# Side-chain replacements in a minibinder for oil body-associated protein 1A

The target is oil body-associated protein 1A from Euphyllophyta.

Target sequence: MDPVHATIHPEVPGEKTKIGTSLVDTAASAIQSFGPTKQIHQHLCAFHFYADDMTRQVEAHHYCGHRNDEMRQCLIYDSPDADARLIGLEYIVTEDLFLTLPDSEKPLWHSHEYEVKSGVLFLPGVPGPVERKDLEKVAKTYGKTIHFWQVDKGDDLPLGLPQVMMALTRDGQLYPSLAKDTSSPNFTSQTGTDWANRASSKKTKKSFHVRTQNTRFKLGLFGQTGPMWRLGIVSPSKRRGRTGHIWRV

Starting binder: MTREEKLEKAKKEFEKVFIEQMDKLLKENGLEEEGKEYVPAFLELLKKDVITFEDLYDKVTELGLSPEMQKIVSKAGFEAFKKYIEVLSQ

Modelled complex:
Amino acid sequence: MDPVHATIHPEVPGEKTKIGTSLVDTAASAIQSFGPTKQIHQHLCAFHFYADDMTRQVEAHHYCGHRNDEMRQCLIYDSPDADARLIGLEYIVTEDLFLTLPDSEKPLWHSHEYEVKSGVLFLPGVPGPVERKDLEKVAKTYGKTIHFWQVDKGDDLPLGLPQVMMALTRDGQLYPSLAKDTSSPNFTSQTGTDWANRASSKKTKKSFHVRTQNTRFKLGLFGQTGPMWRLGIVSPSKRRGRTGHIWRV
Amino acid sequence: MTREEKLEKAKKEFEKVFIEQMDKLLKENGLEEEGKEYVPAFLELLKKDVITFEDLYDKVTELGLSPEMQKIVSKAGFEAFKKYIEVLSQ
Repeated sequence: MDPVHATIHPEVPGEKTKIGTSLVDTAASAIQSFGPTKQIHQHLCAFHFYADDMTRQVEAHHYCGHRNDEMRQCLIYDSPDADARLIGLEYIVTEDLFLTLPDSEKPLWHSHEYEVKSGVLFLPGVPGPVERKDLEKVAKTYGKTIHFWQVDKGDDLPLGLPQVMMALTRDGQLYPSLAKDTSSPNFTSQTGTDWANRASSKKTKKSFHVRTQNTRFKLGLFGQTGPMWRLGIVSPSKRRGRTGHIWRV
Repeated sequence: MTREEKLEKAKKEFEKVFIEQMDKLLKENGLEEEGKEYVPAFLELLKKDVITFEDLYDKVTELGLSPEMQKIVSKAGFEAFKKYIEVLSQ
């Protein structure tokens, strides 16, 4: 394995797609519906590390669609290229919805607050004002991320058990080699440029400062937010008619 | 059991598992002397009311560890956190 570059993309084992198969796929696509994948309308780029080994970090390209105003669901690929590997998934929820989770579940989710504030989470190619408006919403959201393909190991196929992934939580965690420009096989020039621009940006704290404090308060304030956390569950009758299954875990 | 009692029990089990995992991992890697001071240092996170995933990795980062020690402490912290969640779920 080339430690500087795993060449462009490791080839997946198996015979190349035969022309007969390609013709069948073309015919099938003219007949079948692909509704779930047509809901994908957003590309977010960020970095993940493994929950049981924070020294292992990977670039993650999220392709997300809204389930409703408070939930997004994402497929995660290792690059934005058409031949990228599908490596995992993430569910993203608003803070209000996150707070309805059982107390045992909440710690398995991660806040997007740091990632947005630091610029390591961004929308490739989106004009700055449009991107900023969505990122202000994303900063108040929480994600639960599972990867199935540990691409940093160099395996040809997705081996091993599903892995809980974390997002970056503070300065000093992201390896500079992952933050570098297009010379990295897992890091696009837009990803590196956008991250570097945000890291050096004097972006006004008013759009991020308030969210940072609010997120921290909610997570670290069992005693301050009182009854909700002290009861060990959020009342499900408060939320959109959700069943007791949400609060029983 | 009250929620306060459950949280206290969960923290005690966190501490127990973290110490056990650190002892095991430090011995396996020949890092007992280097790593012994990080056990009480990491466990300072137990002073928080509730421990989150972010607290674990913030503490590891704050300690300024070598890559080898980061791997050990984050692994031990994750194992302890799983027990912490298990207790909170009871």

All structures and binding outcomes here are computed, and none has been measured by experiment.

## 1. K71S, F81W and I85V

With K71S, F81W and I85V, the predicted binding outlook is strongly negative. In the starting binder's fourth helix, K71 rests against target D53, while F81 and I85 meet target P107. The mutant cannot be placed reliably, and the three effects cannot be separated. The start remains the running best.

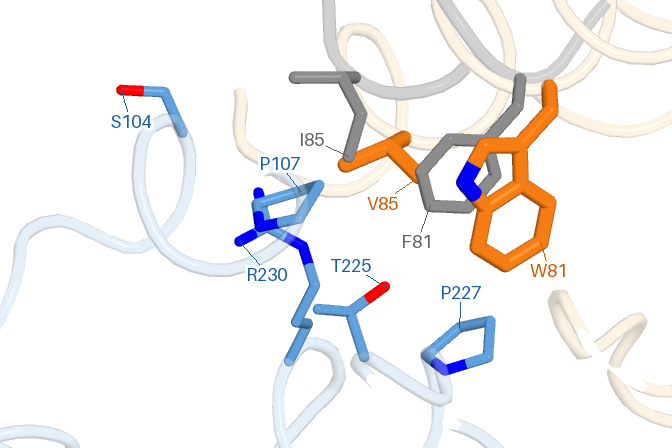
I85V and F81W near target S104 and P107, with old side chains gray, new ones orange and target residues blue. Each close-up shows one of several predicted models, with close polar atoms joined by dashes; the discussion ignores those that don't recur across predictions.

## 2. F53L, D58E and F78H

The predicted affinity with F53L, D58E and F78H trails that of the running best. In the third helix, F53 touches target L108, V164 and M166, and D58 hydrogen-bonds to target T169. F78, in the fourth, covers target A51 and D52. Reduced nonpolar surface or a displaced carboxylate could be responsible, but the mutant's pose is uncertain.

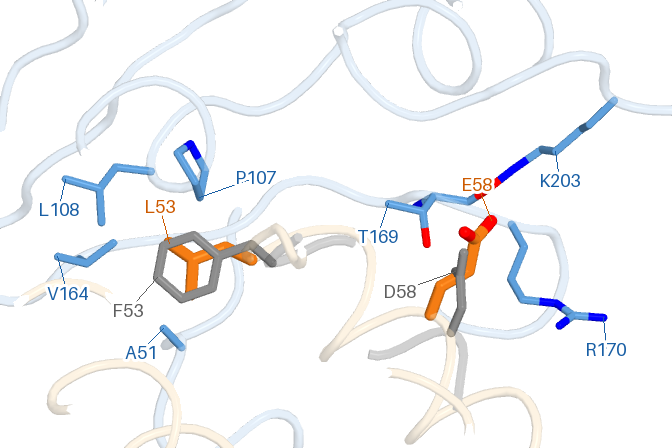
F53L and D58E near target L108, V164, T169 and R170.

## 3. Y57E, Q70F and F78Y

The modelled interaction suffers greatly with Y57E, Q70F and F78Y, and no dependable pose emerges. Binder Y57 lies against target F49, A51, M54 and M166 and hydrogen-bonds to the A51 backbone. Glutamate seems ill suited to such nonpolar surroundings, although changing binder F78, or Q70 at the fringe of target T55, may contribute.

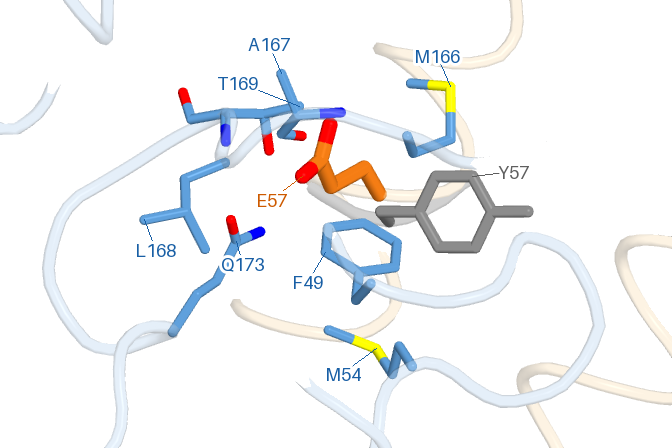
Y57E, overlaid on the earlier pose, near target F49, M54 and M166.

## 4. F78I

For F78I alone, the computed outlook is strongly negative. A branched side chain replaces the flat ring over target A51 and D52. This version of the binder may rely on that coverage, though no trustworthy pose is available to confirm it.

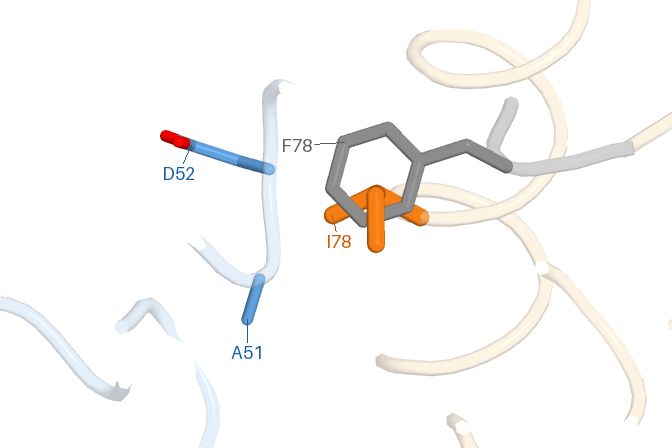
F78I beside target A51 and D52.

## 5. T61A

The affinity predicted for T61A falls far below that of the running best. Binder T61, in the third helix, fits against target R170 and Q173 and hydrogen-bonds to the latter. Alanine lacks both its hydroxyl and some of its bulk, which may explain why the mutant finds no settled position.

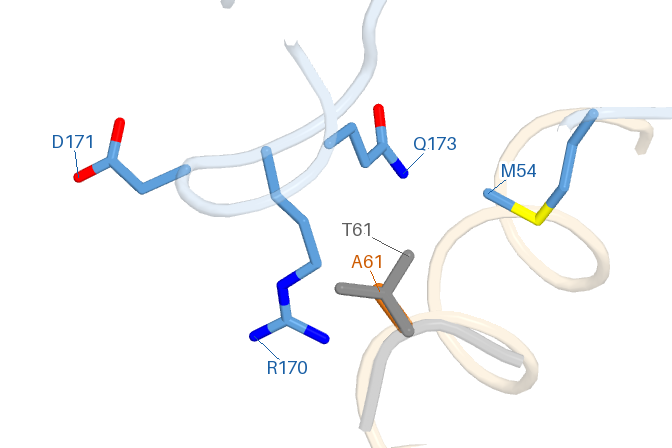
T61A, overlaid on the earlier pose, near target R170 and Q173.

## 6. Y57L, D58G and K75F

The predicted interaction suffers heavily with Y57L, D58G and K75F, leaving the pose unresolved. These replacements remove the groups that hydrogen-bond to target A51 and T169 and form a salt bridge with target D52. Glycine also tends to destabilize helices. Any of these changes could matter.

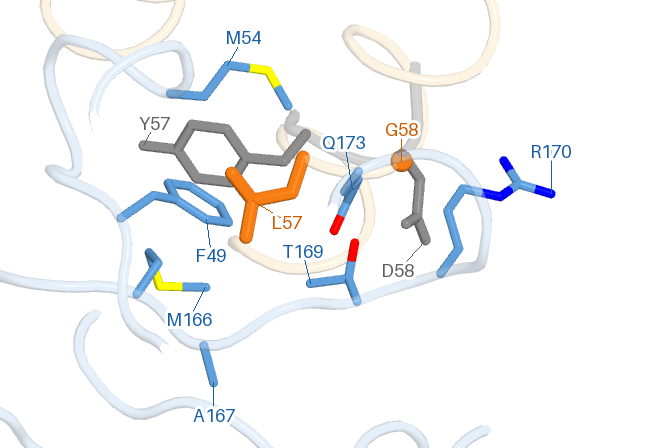
Y57L and D58G, overlaid on the earlier pose, near target F49, M166, T169 and R170.

## 7. K75E

The computed outlook for K75E is negative. Binder K75 pairs with target D52, so glutamate would exchange attraction for repulsion. That explanation is an inference, since the mutant's placement is unreliable.

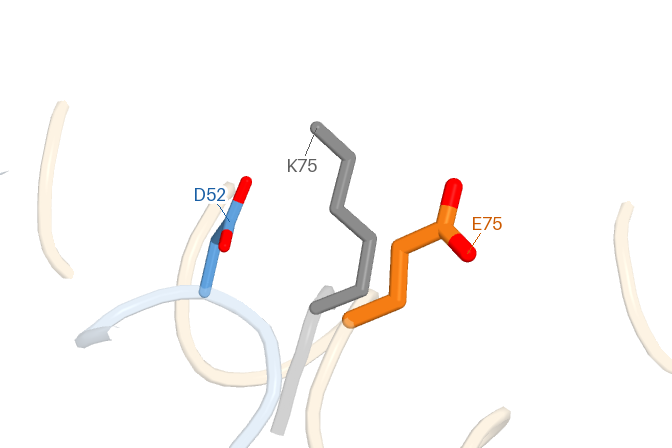
K75E beside target D52.

## 8. K71I

The expected affinity with K71I lags far behind that of the running best, and no clear pose results. Lysine's flexible, positive side chain lies beside target D53. Isoleucine is shorter and uncharged, and probably complements this acidic loop poorly.

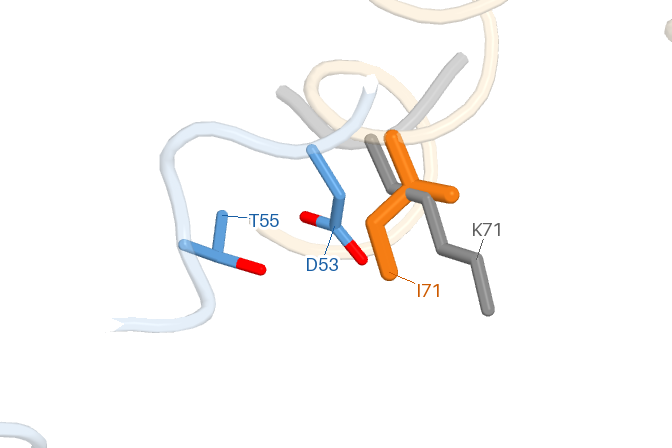
K71I near target D53 and T55.

## 9. I85M

The modelled interaction suffers with I85M. Binder I85 presents a compact nonpolar surface to the ring of target P107. The more flexible methionine may fit less snugly, but the mutant's contacts cannot be established.

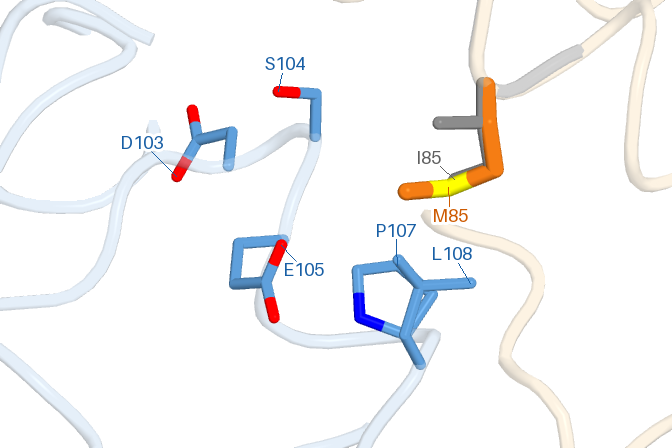
I85M, overlaid on the earlier pose, near target S104, P107 and L108.

## 10. R3Y, E62Q and K75Y

Together, R3Y, E62Q and K75Y have a negative predicted outlook. Binder R3, in the first helix, only grazes target W229 and G232, as binder E62 does target R170. The salt bridge from K75 to target D52 is the clearest casualty, but the pose is uncertain and no replacement can be singled out.

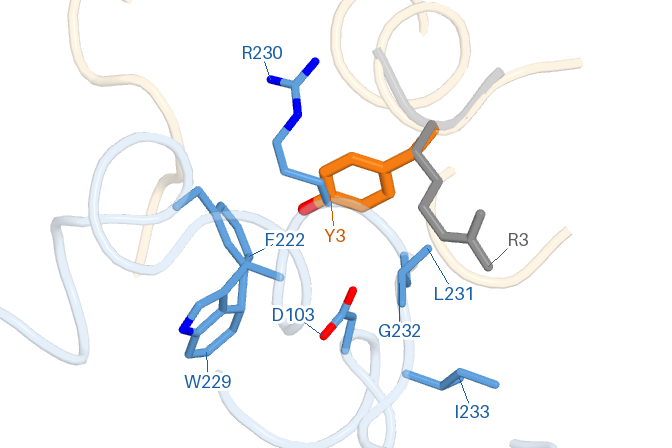
R3Y, overlaid on the earlier pose, near target W229 and G232.

## 11. R3E

The computed affinity with R3E is far below that of the running best. The arginine's marginal contacts do not explain so large an effect, and the charge-reversed mutant offers no credible pose to inspect. The starting sequence is still the running best.

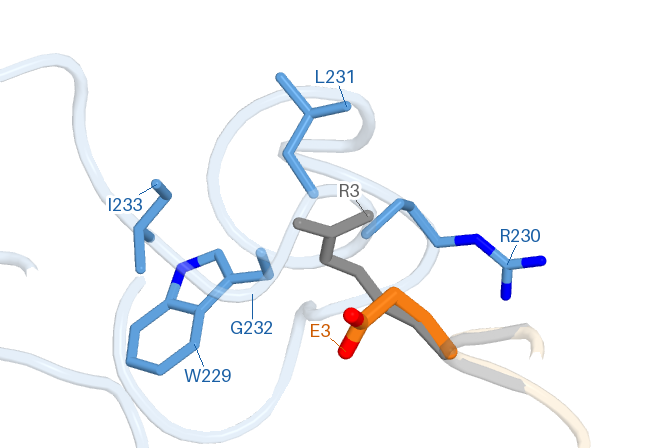
R3E, overlaid on the earlier pose, near target W229, R230 and G232.

## 12. F53H, E54Q and V60I

The predicted interaction benefits greatly from F53H, E54Q and V60I, all in the third helix. Binder H53 keeps contact with target M166, gives up L108 and V164, and gains a backbone-to-backbone hydrogen bond with P107. Binder Q54 retains the hydrogen bond to the target's S111 backbone and nestles against H110, S111 and T169. Binder I60 meets target M54, as valine did.

A neutral amide may be easier to bury than a carboxylate, and isoleucine may cover the methionine more fully, but their contributions are not separated. All three replacements pass into the new running best.

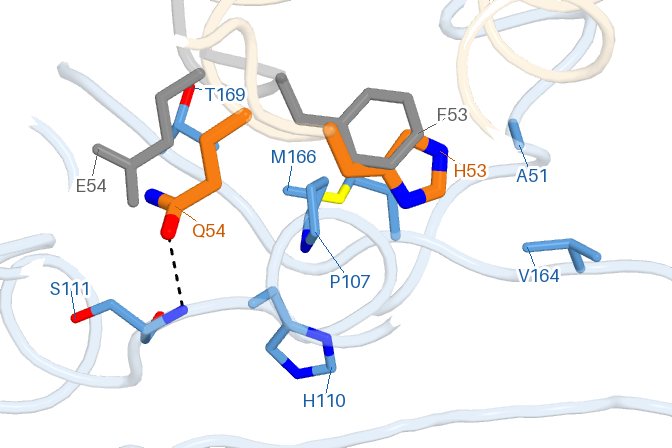
F53H and E54Q near target P107, H110, S111, M166 and T169.

## 13. H53F, K75N and F78V

The computed outlook for H53F, K75N and F78V is strongly negative. The binder shifts, and its F53 reaches target A51 and L108 as well as M166. However, N75 loses the salt bridge and backbone hydrogen bond to target D52, and V78 keeps only D52, whereas the ring also touched A51 and V164. Binder K71 separates from target D53. A loosened fourth helix plausibly accounts for the decline.

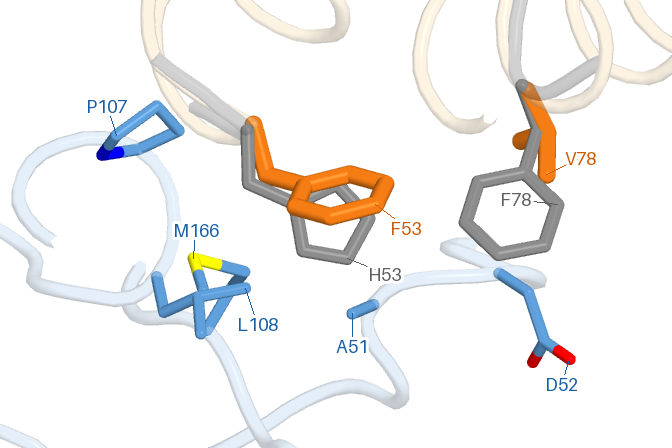
H53F and F78V near target A51, D52, L108 and M166, with the old binder overlaid on the new pose.

## 14. Q70M

The predicted affinity with Q70M trails that of the running best. Methionine sits more firmly against target M54 and T55, but the binder moves. Its H53 loses the backbone bond to target P107, and its K48 approaches the like-charged target K218. These distant costs seem to outweigh the local gain.

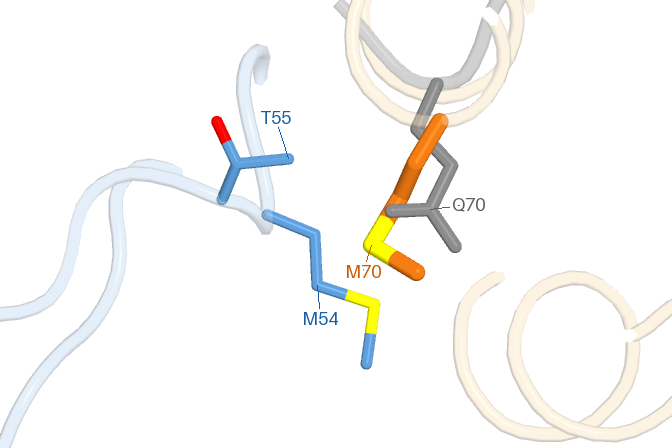
Q70M beside target M54 and T55.

## 15. F78I

The modelled interaction is essentially unaffected by F78I in the current running best. Isoleucine keeps contact with target D52 but loses A51 and V164. The pose shifts, bringing binder V50 against target P107 and binder D58 against target T169, which may compensate. The contrast with mutant 4 suggests that the ring's importance depends on the surrounding sequence. The replacement is not carried forward.

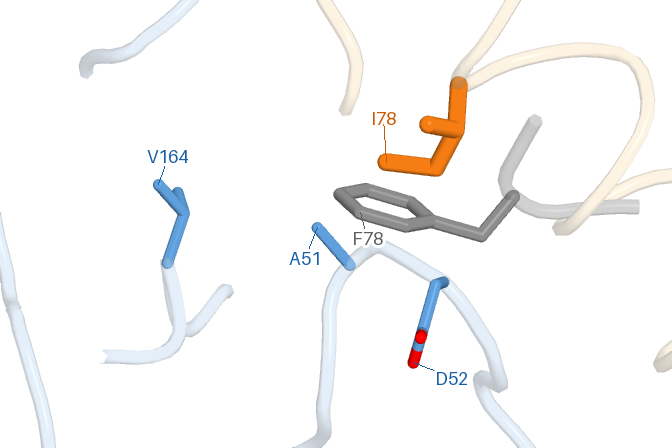
F78I near target A51, D52 and V164.

## 16. T61K

For T61K, the predicted outlook is strongly negative, with no convincing pose. Lysine puts a long, positive side chain beside target R170 and removes the hydroxyl bonded to target Q173. Taken with T61A, this suggests that threonine's size and hydrogen bonding both suit the site.

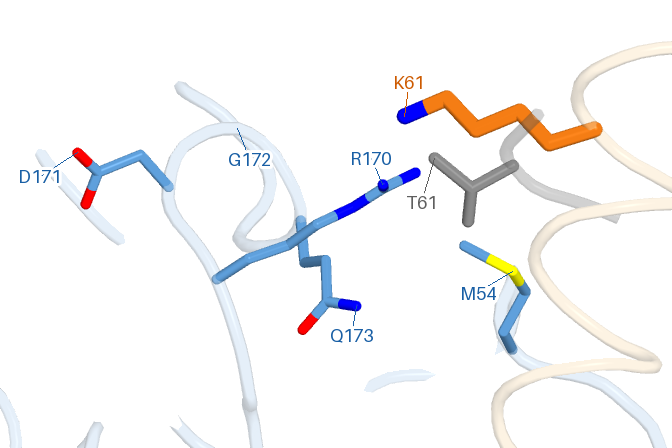
T61K near target R170, D171 and Q173.

## 17. K48Y, Q54P and F78I

The affinity expected with K48Y, Q54P and F78I is far lower than that of the running best, and the pose is unresolved. Binder K48 lies in a loop without lasting target contact, and F78I alone is tolerated in this background. Suspicion therefore falls on proline, which removes the amide bonded to target S111 and may distort the third helix.

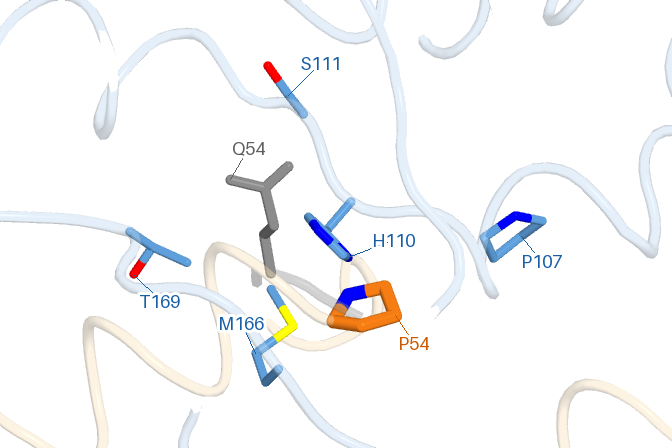
Q54P, overlaid on the earlier pose, near target H110, S111 and T169.

## 18. H53F

The predicted interaction benefits from H53F alone. The restored phenylalanine keeps the M166 contact and P107 backbone bond on the target and adds A51, probably suiting this nonpolar patch better than histidine. As the pose shifts, binder V50 meets target D103 and P107, and binder Q54 gains a hydrogen bond to the target's A167 backbone. The mutant becomes the running best despite losing the salt bridge between binder K75 and target D52. This points to K75N, F78V or both as the liability in mutant 13.

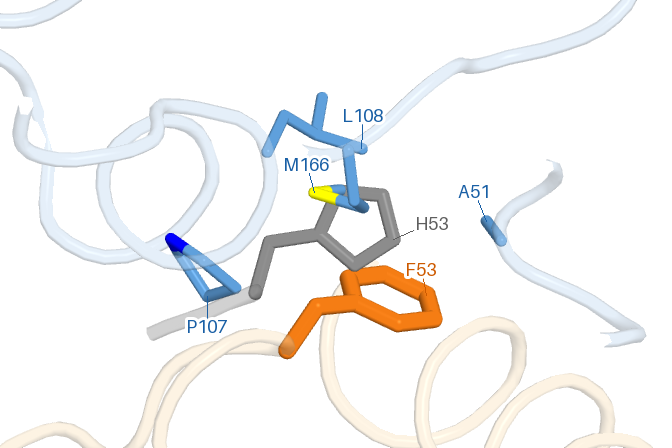
H53F near target A51, P107 and M166, with the old binder overlaid on the new pose.

## What the target favors

The best design overall is mutant 18: MTREEKLEKAKKEFEKVFIEQMDKLLKENGLEEEGKEYVPAFLELLKKDVITFQDLYDKITELGLSPEMQKIVSKAGFEAFKKYIEVLSQ

It differs from the start only by E54Q and V60I, a pair that together gives far better predicted binding and a confidently modelled interface.

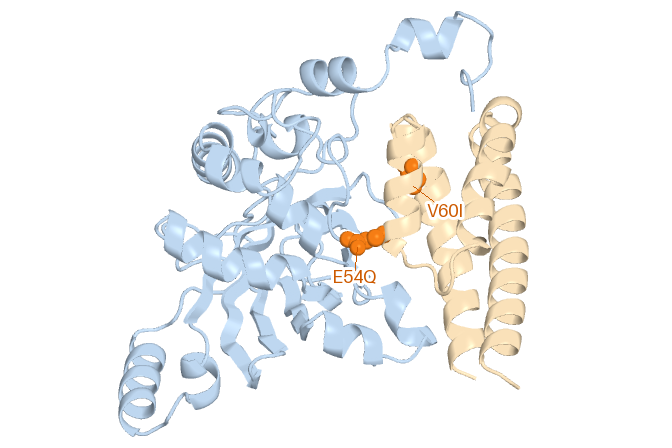
The final complex, with the target pale blue, the binder pale orange and side chains that differ from the start as orange spheres.

The predictions favor a third helix with aromatic F53 and Y57 on the nonpolar surface around target A51 and M166, and I60 against target M54. Beside these, binder Q54 offers a neutral amide to the backbone of target S111 and A167, binder D58 engages target T169 and R170, and the small, polar T61 hydrogen-bonds to target Q173.

In the fourth helix, they favor lysines at 71 and 75 facing the target's acidic D52 and D53, although the K75 salt bridge itself is dispensable. Binder F81 and I85 supply nonpolar cover for target P107. Phenylalanine is the safer choice at 78, where isoleucine is tolerated in only one of two backgrounds. Binder R3 is also worth keeping, and in the final model it pairs with target D103.

The predictions disfavor alanine or lysine at binder position 61, glutamate at 3 or 75, isoleucine at 71, and methionine at 70 or 85. Replacing Y57, or putting proline or glycine into the third helix, also looks unfavorable, though that evidence comes only from combined replacements.